# Antibody substitutions at the helix and strand surface of a BolA protein

An arginine projects from the start of a helix in the target, a BolA family transcriptional regulator from Alphaproteobacteria, placing a long, positively charged side chain near histidines and a β-strand. The binder is an antibody Fv directed at this surface. All structures and binding outcomes described here are computed rather than measured.

Target sequence: MLKAQRIEEALKKVFQESSIDIVNDSEAHRGHAGYTDGETHFKVSIKSSKFSGMSRLQKHRCVHEALGPKLLSEIHALELQLTED

Starting design: VH: QVQLVESGGGVVRPGRSLRLSCAASGFTLSDYDMNWVRQAPGKGLEWVAYIKEDGSEKYYRDSVKGRFTISRDDSKNTLYLQMNSLRTEDTAVYYCARSFVTSYDSPSRAYIMQVWGLGTTVTVSS VL: DIVMTQSPLSLSVTPGEPASISCRSSQSVDDDDEVNGADWYLQKPGHSPQLLIRLISFRASGVPDRFSGSGSGTEYTLKISRVEAEDVGVYYCMQQHGNTFTFGQGTKLEIK

Structure prediction before any mutation:
Amino acid sequence: MLKAQRIEEALKKVFQESSIDIVNDSEAHRGHAGYTDGETHFKVSIKSSKFSGMSRLQKHRCVHEALGPKLLSEIHALELQLTED
Amino acid sequence: QVQLVESGGGVVRPGRSLRLSCAASGFTLSDYDMNWVRQAPGKGLEWVAYIKEDGSEKYYRDSVKGRFTISRDDSKNTLYLQMNSLRTEDTAVYYCARSFVTSYDSPSRAYIMQVWGLGTTVTVSS
Amino acid sequence: DIVMTQSPLSLSVTPGEPASISCRSSQSVDDDDEVNGADWYLQKPGHSPQLLIRLISFRASGVPDRFSGSGSGTEYTLKISRVEAEDVGVYYCMQQHGNTFTFGQGTKLEIK
């Protein structure tokens, strides 16, 4: 399973009624179709009422908690855009 | 195998220059923000410099601004620290560190130094 | 200047007993500019530093669950529920302030 799909599944468990957009920045530079490992740079946009009343740090931590330590150890850059509904 | 190996340290007199290198293996350097962190003998860690993955942004601790220049050569998969006008207080082990970077709808970025090099020793003495 | 002050600077612990290390910022990283709270690093004797805790409380991959972090505002704490021999080394907190970074002075942990 691609890391983008694993990220989406993890986020959907926490942000169930939310808008989630995930872009693998490495995807645009692949030369071939097929399975790939080592995708390491992701842009994640989440629009969610769950962020109501949260500071930037709280939103950031909420996403990191949702992804968990294993998945986070496999990505090297995470660009977040986190907005409340 | 992800690894960072520093080199170019040595013993020099005050006022001289050194260039440190940090060779990356097991990953593509141009994909990551990078840092230099130093540790004086018997002392704690001290951040020195930062460079963005594309080289467009560089930041330095105040005590080295104007004397040190961080740079990268992505064709050689190598990070550099050019150290000019060296002072005795620059004596330290120098580490390079690969950062996990988190940013959000703010210009501020969170830098998490996940992978560290082995260190190279710089001694500045009269 | 922003200073991160660690307490204690040295800690001698009997194996199996808990340990607690505090880290205080001289200036609050409040509001929407706070980006990490505090991160924690361990430097084992003769080794390079390694990441333990990020964003106050999240353990890095491979870090045992006996390590935990907490805190807010200017006060942050690293706890080890049961110290083991492999935990020997120097512990550093780190906080980002704008585009610069400040480490605490370190806490040396030794086994009694």
């Amino acid at each position: 399973m691609l890391k983008a799909q694993r990220i989406e599944e993890a986020l959907k468990k926490v942000f169930q009624e939310s808008s989630i957009d995930i872009v693998n920045d490495s995807e645009a530079h692949r030369g071939h179709a097929g399975y790939t490992d080592g995708e390491t740079h992701f842009k994640v946009s989440i629009k969610s009422s769950k962020f109501s009343g949260m500071s930037r740090l709280q939103k950031h931590r909420c996403v990191h908690e949702a992804l968990g330590p294993k998945l986070l150890s496999e990505i090297h850059a995470l660009e977040l855009q986190l907005t409340e509904d | 195998q992800v690894q960072l190996v520093e080199s170019g340290g040595g013993v020099v007199r005050p006022g001289r220059s050194l260039r440190l290198s940090c060779a990356a293996s097991g990953f593509t350097l141009s994909d990551y923000d990078m840092n230099w962190v130093r540790q004086a003998p018997g002392k704690g860690l001290e951040w020195v410099a930062y460079i963005k993955e594309d080289g467009s942004e560089k930041y330095y601790r105040d005590s080295v601004k104007g004397r040190f220049t961080i740079s990268r050569d992505d064709s050689k998969n190598t990070l550099y620290l050019q150290m000019n006008s060296l002072r005795t207080e620059d004596t330290a082990v120098y580490y390079c560190a690969r950062s996990f970077v988190t940013s959000y709808d703010s210009p501020s970025r969170a830098y998490i130094m996940q992978v560290w090099g082995l260190g190279t020793t710089v001694t500045v003495s009269s | 200047d922003i200073v991160m002050t660690q307490s204690p600077l040295s800690l001698s612990v009997t194996p199996g007993e808990p340990a607690s290390i505090s880290c205080r910022s001289s200036q609050s990283v409040d509001d929407d500019d706070e980006v990490n709270g505090a991160d924690w690093y361990l430097q084992k004797p003769g080794h390079s530093p390694q990441l333990l805790i990020r964003l106050i409380s999240f353990r890095a991959s491979g870090v045992p669950d006996r390590f935990s972090g907490s805190g807010s505002g200017t006060e942050y704490t690293l706890k080890i529920s049961r110290v083991e021999a492999e935990d020997v080394g120097v512990y550093y907190c780190m906080q980002q302030h704008g585009n610069t970074f400040t480490f605490g002075q370190g806490t040396k942990l030794e086994i009694k």

Numbering is sequential along each chain rather than by an antibody scheme. Binder residues are marked heavy or light, and unmarked residues belong to the target.

In the starting design, the initial reference, heavy V101 and heavy S103 in CDR-H3 pair with the target strand around L78 and L80. Heavy Y104 lies against the arginine, R56, while CDR-L2 covers the helix bearing R61 and H64.

## Trial 1: heavy V101A + D105W

Heavy V101A + D105W ranks lower than the reference. Heavy V101 originally bonds to L78 through its backbone, and heavy D105 only grazes the strand. Alanine may favor strand pairing less, or tryptophan may crowd it, but the variant has no reliable pose to support either explanation.

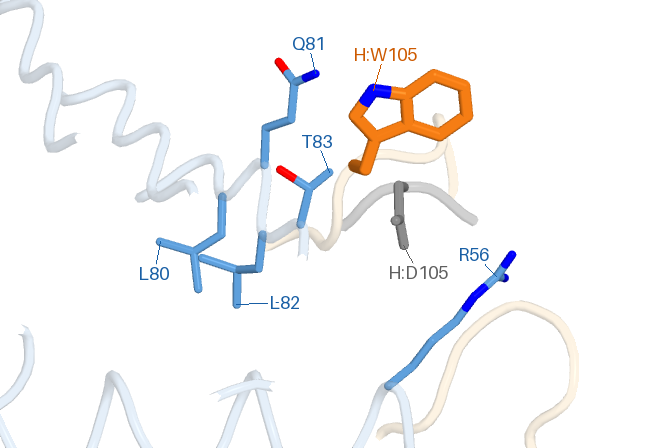
Heavy D105W near target L80, L82 and T83, with the old side chain gray, the new one orange and target residues blue. Here and below, any dashes link polar atoms that lie close in one sampled model; the text counts only contacts that most of the models share.

## Trial 2: light F58V

Predicted affinity rises with light F58V, which becomes the reference. Valine rests against R61, H64 and E65 as phenylalanine does, suggesting that a compact hydrophobic group suffices at this CDR-L2 position. Elsewhere, heavy D31 and heavy E53 gain hydrogen bonds to H76 and heavy F100 reaches L72, although light L55 loses its bond to R61.

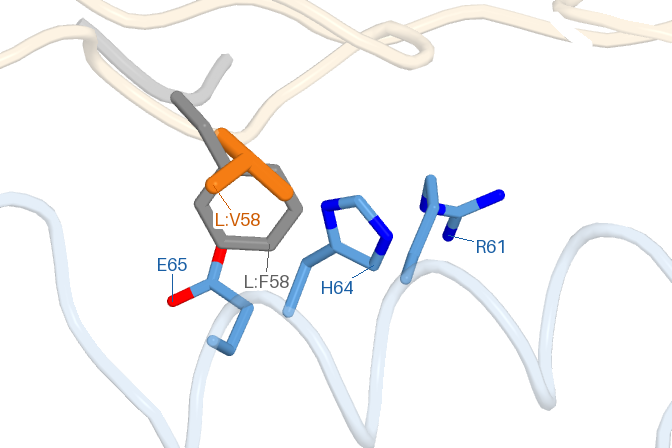
Light F58V beside target R61, H64 and E65.

## Trial 3: heavy D105I + light G37Y

Heavy D105I + light G37Y ranks far lower. In the reference, heavy D105 pairs with the L80 backbone and light G37 brushes L57. The variant cannot be placed confidently, so crowding by the tyrosine in CDR-L1 remains only a possibility.

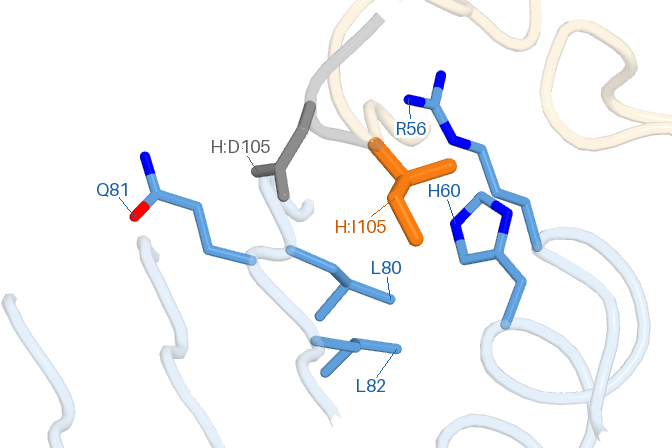
Heavy D105I near target R56, H60 and L80.

## Trial 4: heavy S30I + S106N, light N36D + R59L

These substitutions together lower predicted affinity. Heavy I30 gains packing against A33, but heavy N106 gives up the serine's hydrogen bond to R56, and both light positions lose their marginal contacts. The added hydrophobic contact may not repay the lost polar one.

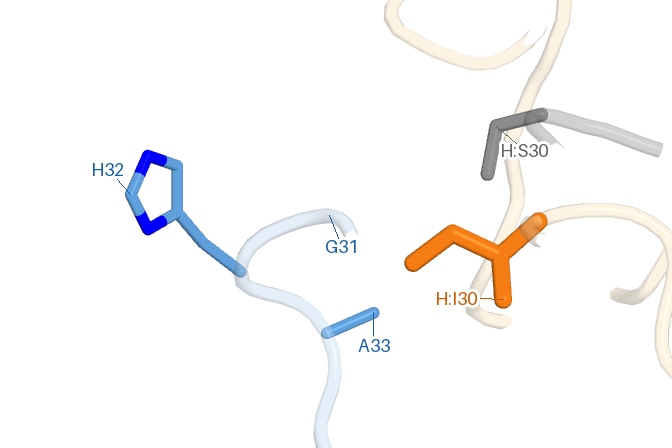
Heavy S30I beside target G31, H32 and A33.

## Trial 5: light S57P

With light S57P, predicted affinity falls sharply. The serine hydrogen-bonds to R61, whereas proline lacks both a hydroxyl and a backbone NH and restricts the chain. Distortion of CDR-L2 is plausible, though no dependable pose is available to show it.

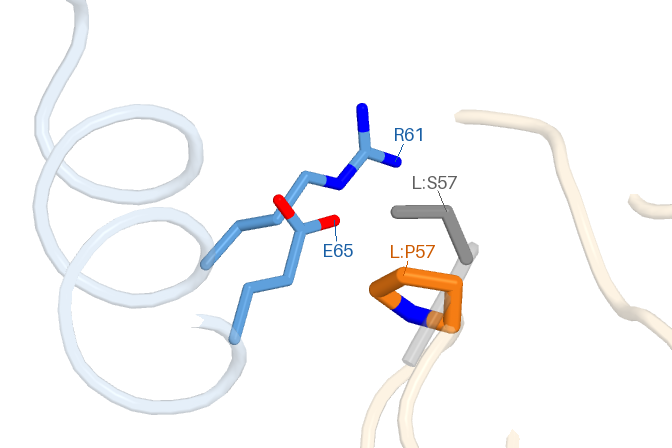
Light S57P near target R61 and E65.

## Trial 6: heavy S103Q, light D32E + E34Y + L55Y

This combination ranks lower. Heavy Q103 preserves the strand pairing and adds contact with E79. However, light E32 loses the aspartate's salt bridge and backbone bond to R56, light Y34 scarcely reaches L57, and light Y55 lacks the leucine's contact with H60. The larger side chains appear to fit the helix less closely.

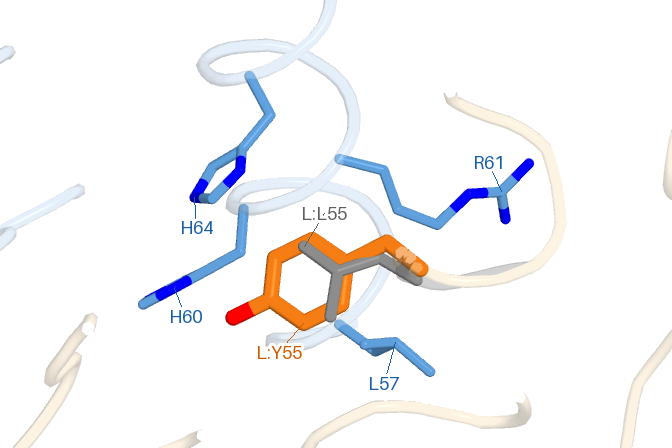
Light L55Y among target L57, H60, R61 and H64.

## Trial 7: light D32E

Light D32E alone leaves predicted affinity essentially unchanged and is not retained. The longer acid again loses the salt bridge and backbone bond to R56. Those interactions therefore seem dispensable, and the preceding decline probably involves the other substitutions.

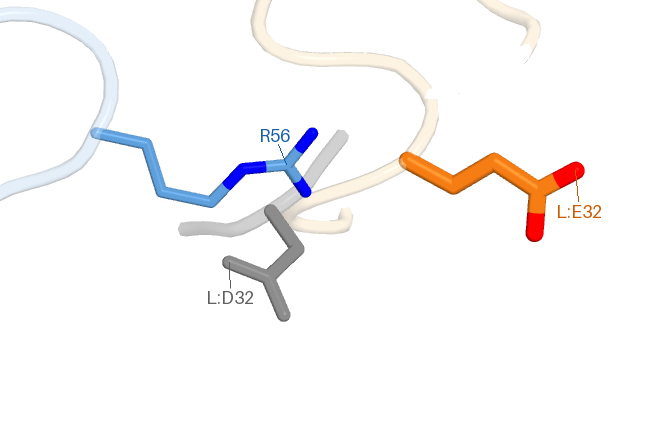
Light D32E near target R56, with the old binder overlaid on the new pose.

## Trial 8: heavy S30Q + S99L + Y104W, light S61N

This set ranks far higher and becomes the reference. Two previously marginal positions engage: heavy Q30 bonds to the H32 backbone, and light N61 meets P69. Heavy W104 keeps the tyrosine's contacts with R56 and H60, perhaps benefiting from a broader ring, while heavy 99 still only skims H76. No single substitution can be credited.

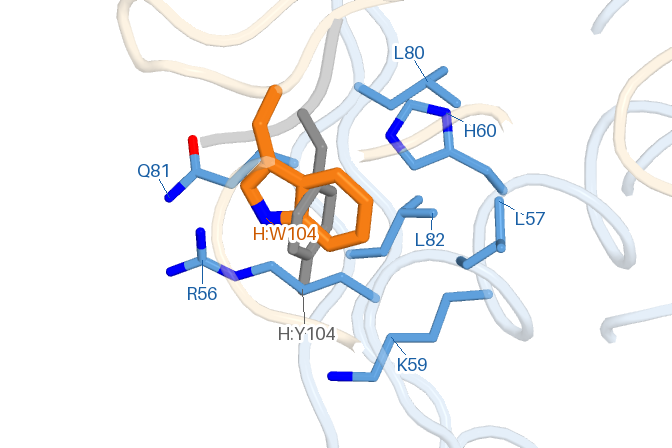
Heavy Y104W beside target R56, H60 and L80.

## Trial 9: heavy E53R + F100Y, light D32N + S57N

Predicted affinity falls steeply for this variant. Heavy Y100 adds a hydrogen bond to H64, light N57 adds one to E65, and light N32 meets S55. Against these gains, heavy R53 loses the glutamate's bond to H29, heavy T102 its bonds to H60 and H64, and heavy W104 its packing against R56. The new tyrosine hydroxyl may compete with heavy T102 for H64.

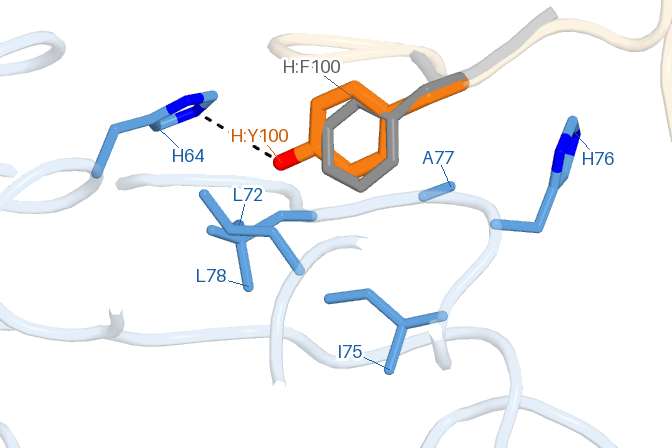
Heavy F100Y among target H64, L72, I75, H76 and L78.

## Trial 10: heavy Q30S + W104D

Heavy Q30S + W104D ranks higher and is carried forward. Heavy D104 retains the tryptophan's packing partners while adding a salt bridge to R56 and a hydrogen bond to H60. Heavy S108 and light E34 also gain bonds to R56, although light S57 releases R61. Charge complementarity is a likely contributor, but heavy 30 changes too, exchanging a bond to the H32 backbone for one to that of Y35.

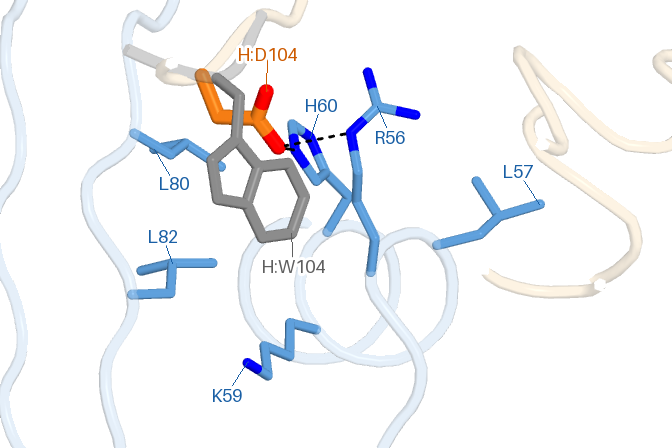
Heavy W104D beside target R56, K59 and H60.

## Trial 11: heavy D31K + D33Y, light R54V + S57K

The resulting design ranks far lower. Heavy K31 loses the aspartate's hydrogen bonds to T36 and D37, and heavy Y33 loses those to H76. Light V54 abandons the framework arginine's contacts with H64 and L72, while light K57 brings positive charge close to R61. Lost bonds and repulsion could both contribute.

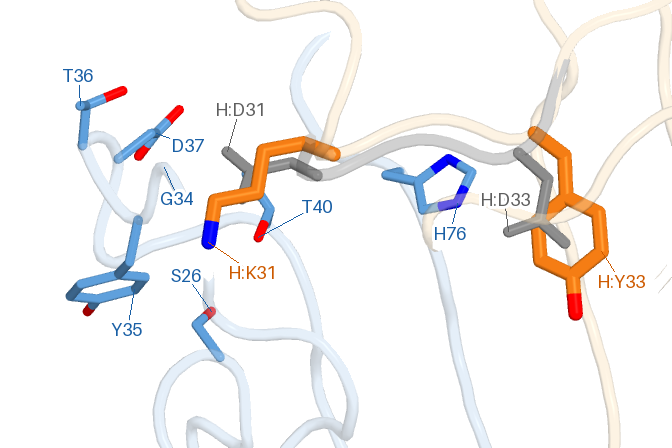
Heavy D31K + D33Y near target T36, D37, T40 and H76.

## Trial 12: heavy D104F

Heavy D104F causes a large fall in predicted affinity. Phenylalanine lies against R56, H60 and L80 but cannot supply the aspartate's salt bridge or hydrogen bond, and heavy S108 also loses its bonds to R56. Although earlier references accommodate aromatic residues here, this isolated change suggests that the carboxylate is worth more than extra packing.

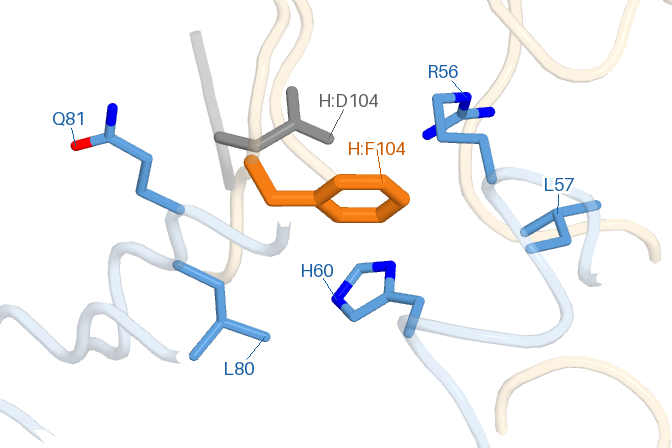
Heavy D104F beside target R56, H60 and L80.

## Trial 13: heavy T28V + Q114R, light D32F + L55G

Together these rank far lower. In the reference, heavy T28 contacts Y35, heavy Q114 bonds to the L72 backbone, light D32 is peripheral, and light L55 covers L57, R61 and H64. Glycine would remove that hydrophobic cover, but without a trustworthy pose the cause is unresolved.

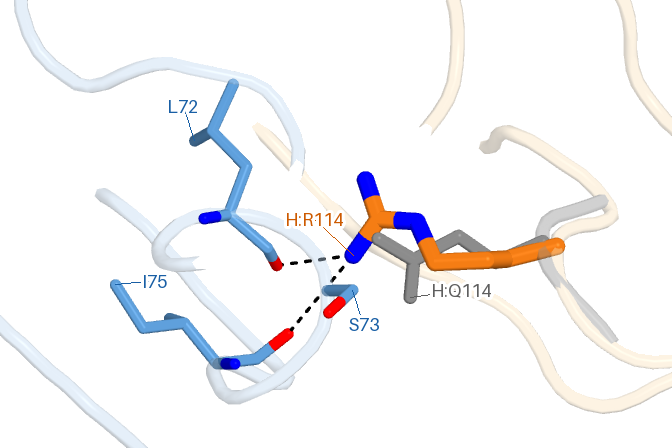
Heavy Q114R near target L72, S73 and I75.

## Trial 14: heavy V101T, light N36L + R54S + V58I

Predicted affinity falls with this group. Heavy T101 and light I58 preserve their predecessors' contacts, and light 36 remains marginal. Light S54, however, loses the arginine's hold on H64 and L72, which may explain the decline along with rearranged contacts around R56.

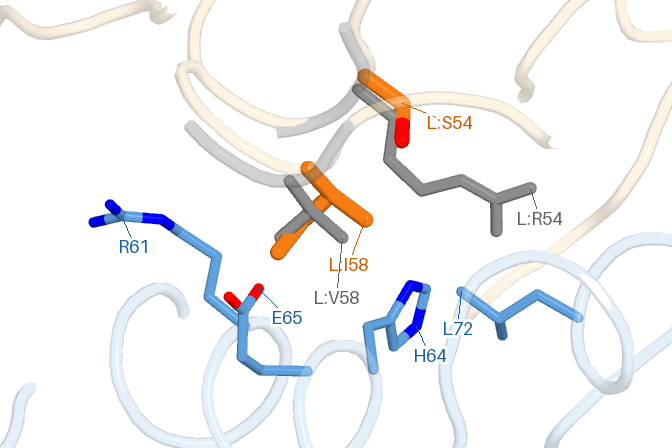
Light V58I + R54S near target R61, H64, E65 and L72.

## Trial 15: heavy Y32F + F100L, light N36D + R54Y

This variant ranks far below the reference. Heavy F32 still meets H76, light Y54 still engages H64 and L72, and light D36 loses only a glancing contact. Heavy L100 keeps L72 and H76 but no longer reaches H64, I75 or L78, suggesting that leucine underfills the space occupied by the ring.

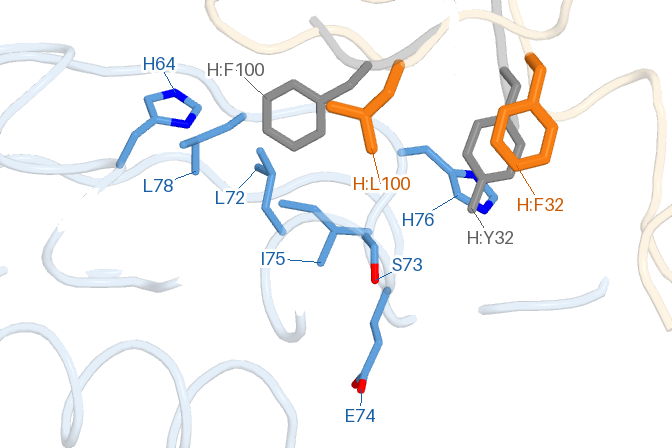
Heavy F100L + Y32F near target H64, L72, I75, H76 and L78.

## Trial 16: heavy F100R

Predicted affinity falls greatly with heavy F100R. Phenylalanine spans H64, L72, I75, H76 and L78, whereas arginine makes no stable contact and the binder shifts position. A flexible, charged side chain appears poorly suited to this largely hydrophobic patch.

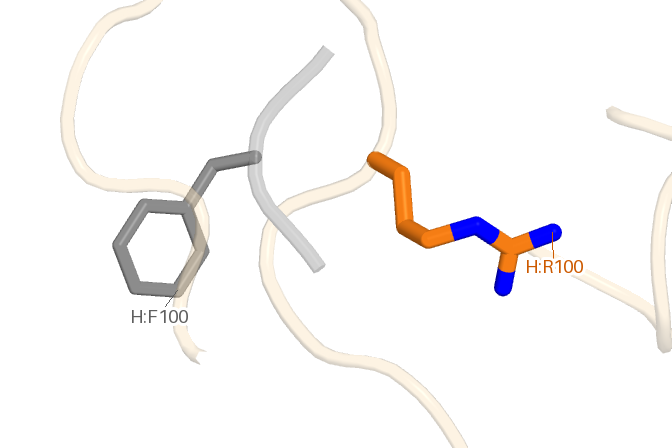
Heavy F100R, with the old binder overlaid on the new pose and no target residue close enough to draw.

## The final design and the target's preferences

The best design is that of trial 10, which ranks far higher than the start and has a confidently predicted interface. It carries heavy S99L + Y104D and light F58V + S61N, with heavy 30 returned to serine.

Final design: VH: QVQLVESGGGVVRPGRSLRLSCAASGFTLSDYDMNWVRQAPGKGLEWVAYIKEDGSEKYYRDSVKGRFTISRDDSKNTLYLQMNSLRTEDTAVYYCARLFVTSDDSPSRAYIMQVWGLGTTVTVSS VL: DIVMTQSPLSLSVTPGEPASISCRSSQSVDDDDEVNGADWYLQKPGHSPQLLIRLISVRANGVPDRFSGSGSGTEYTLKISRVEAEDVGVYYCMQQHGNTFTFGQGTKLEIK

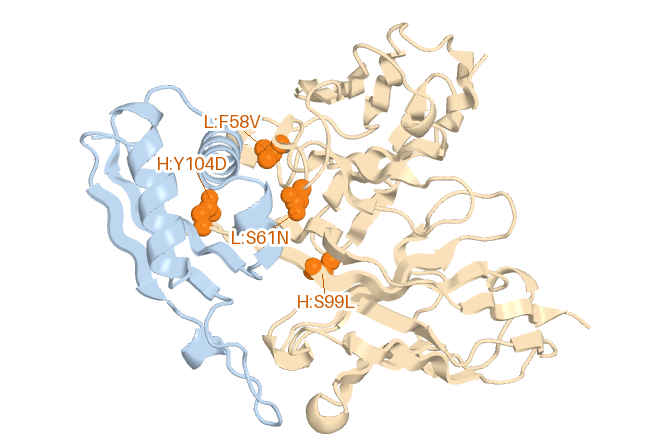
The final complex, with the target pale blue, the binder pale orange and side chains that differ from the start as orange spheres.

The predictions favor an interface centered on CDR-H3, with phenylalanine at heavy 100 against L72, I75 and L78, and aspartate at heavy 104 facing R56 and H60. Single substitutions support both choices. Between them, heavy V101 and heavy S103 pair with the target strand, while small hydroxyl side chains bond to H60 and H64 from heavy 102 and to R56 from heavy 106 and 108.

Along the helix, the predictions prefer valine to phenylalanine at light 58 and disfavor proline at light 57. Combined substitutions give more tentative support to arginine at light 54, leucine at light 55 and acids at heavy 31, 33 and 53, and argue against positive charge beside R61. Above all, they discourage placing arginine in the hydrophobic patch or replacing the acid beside R56 with a nonpolar ring.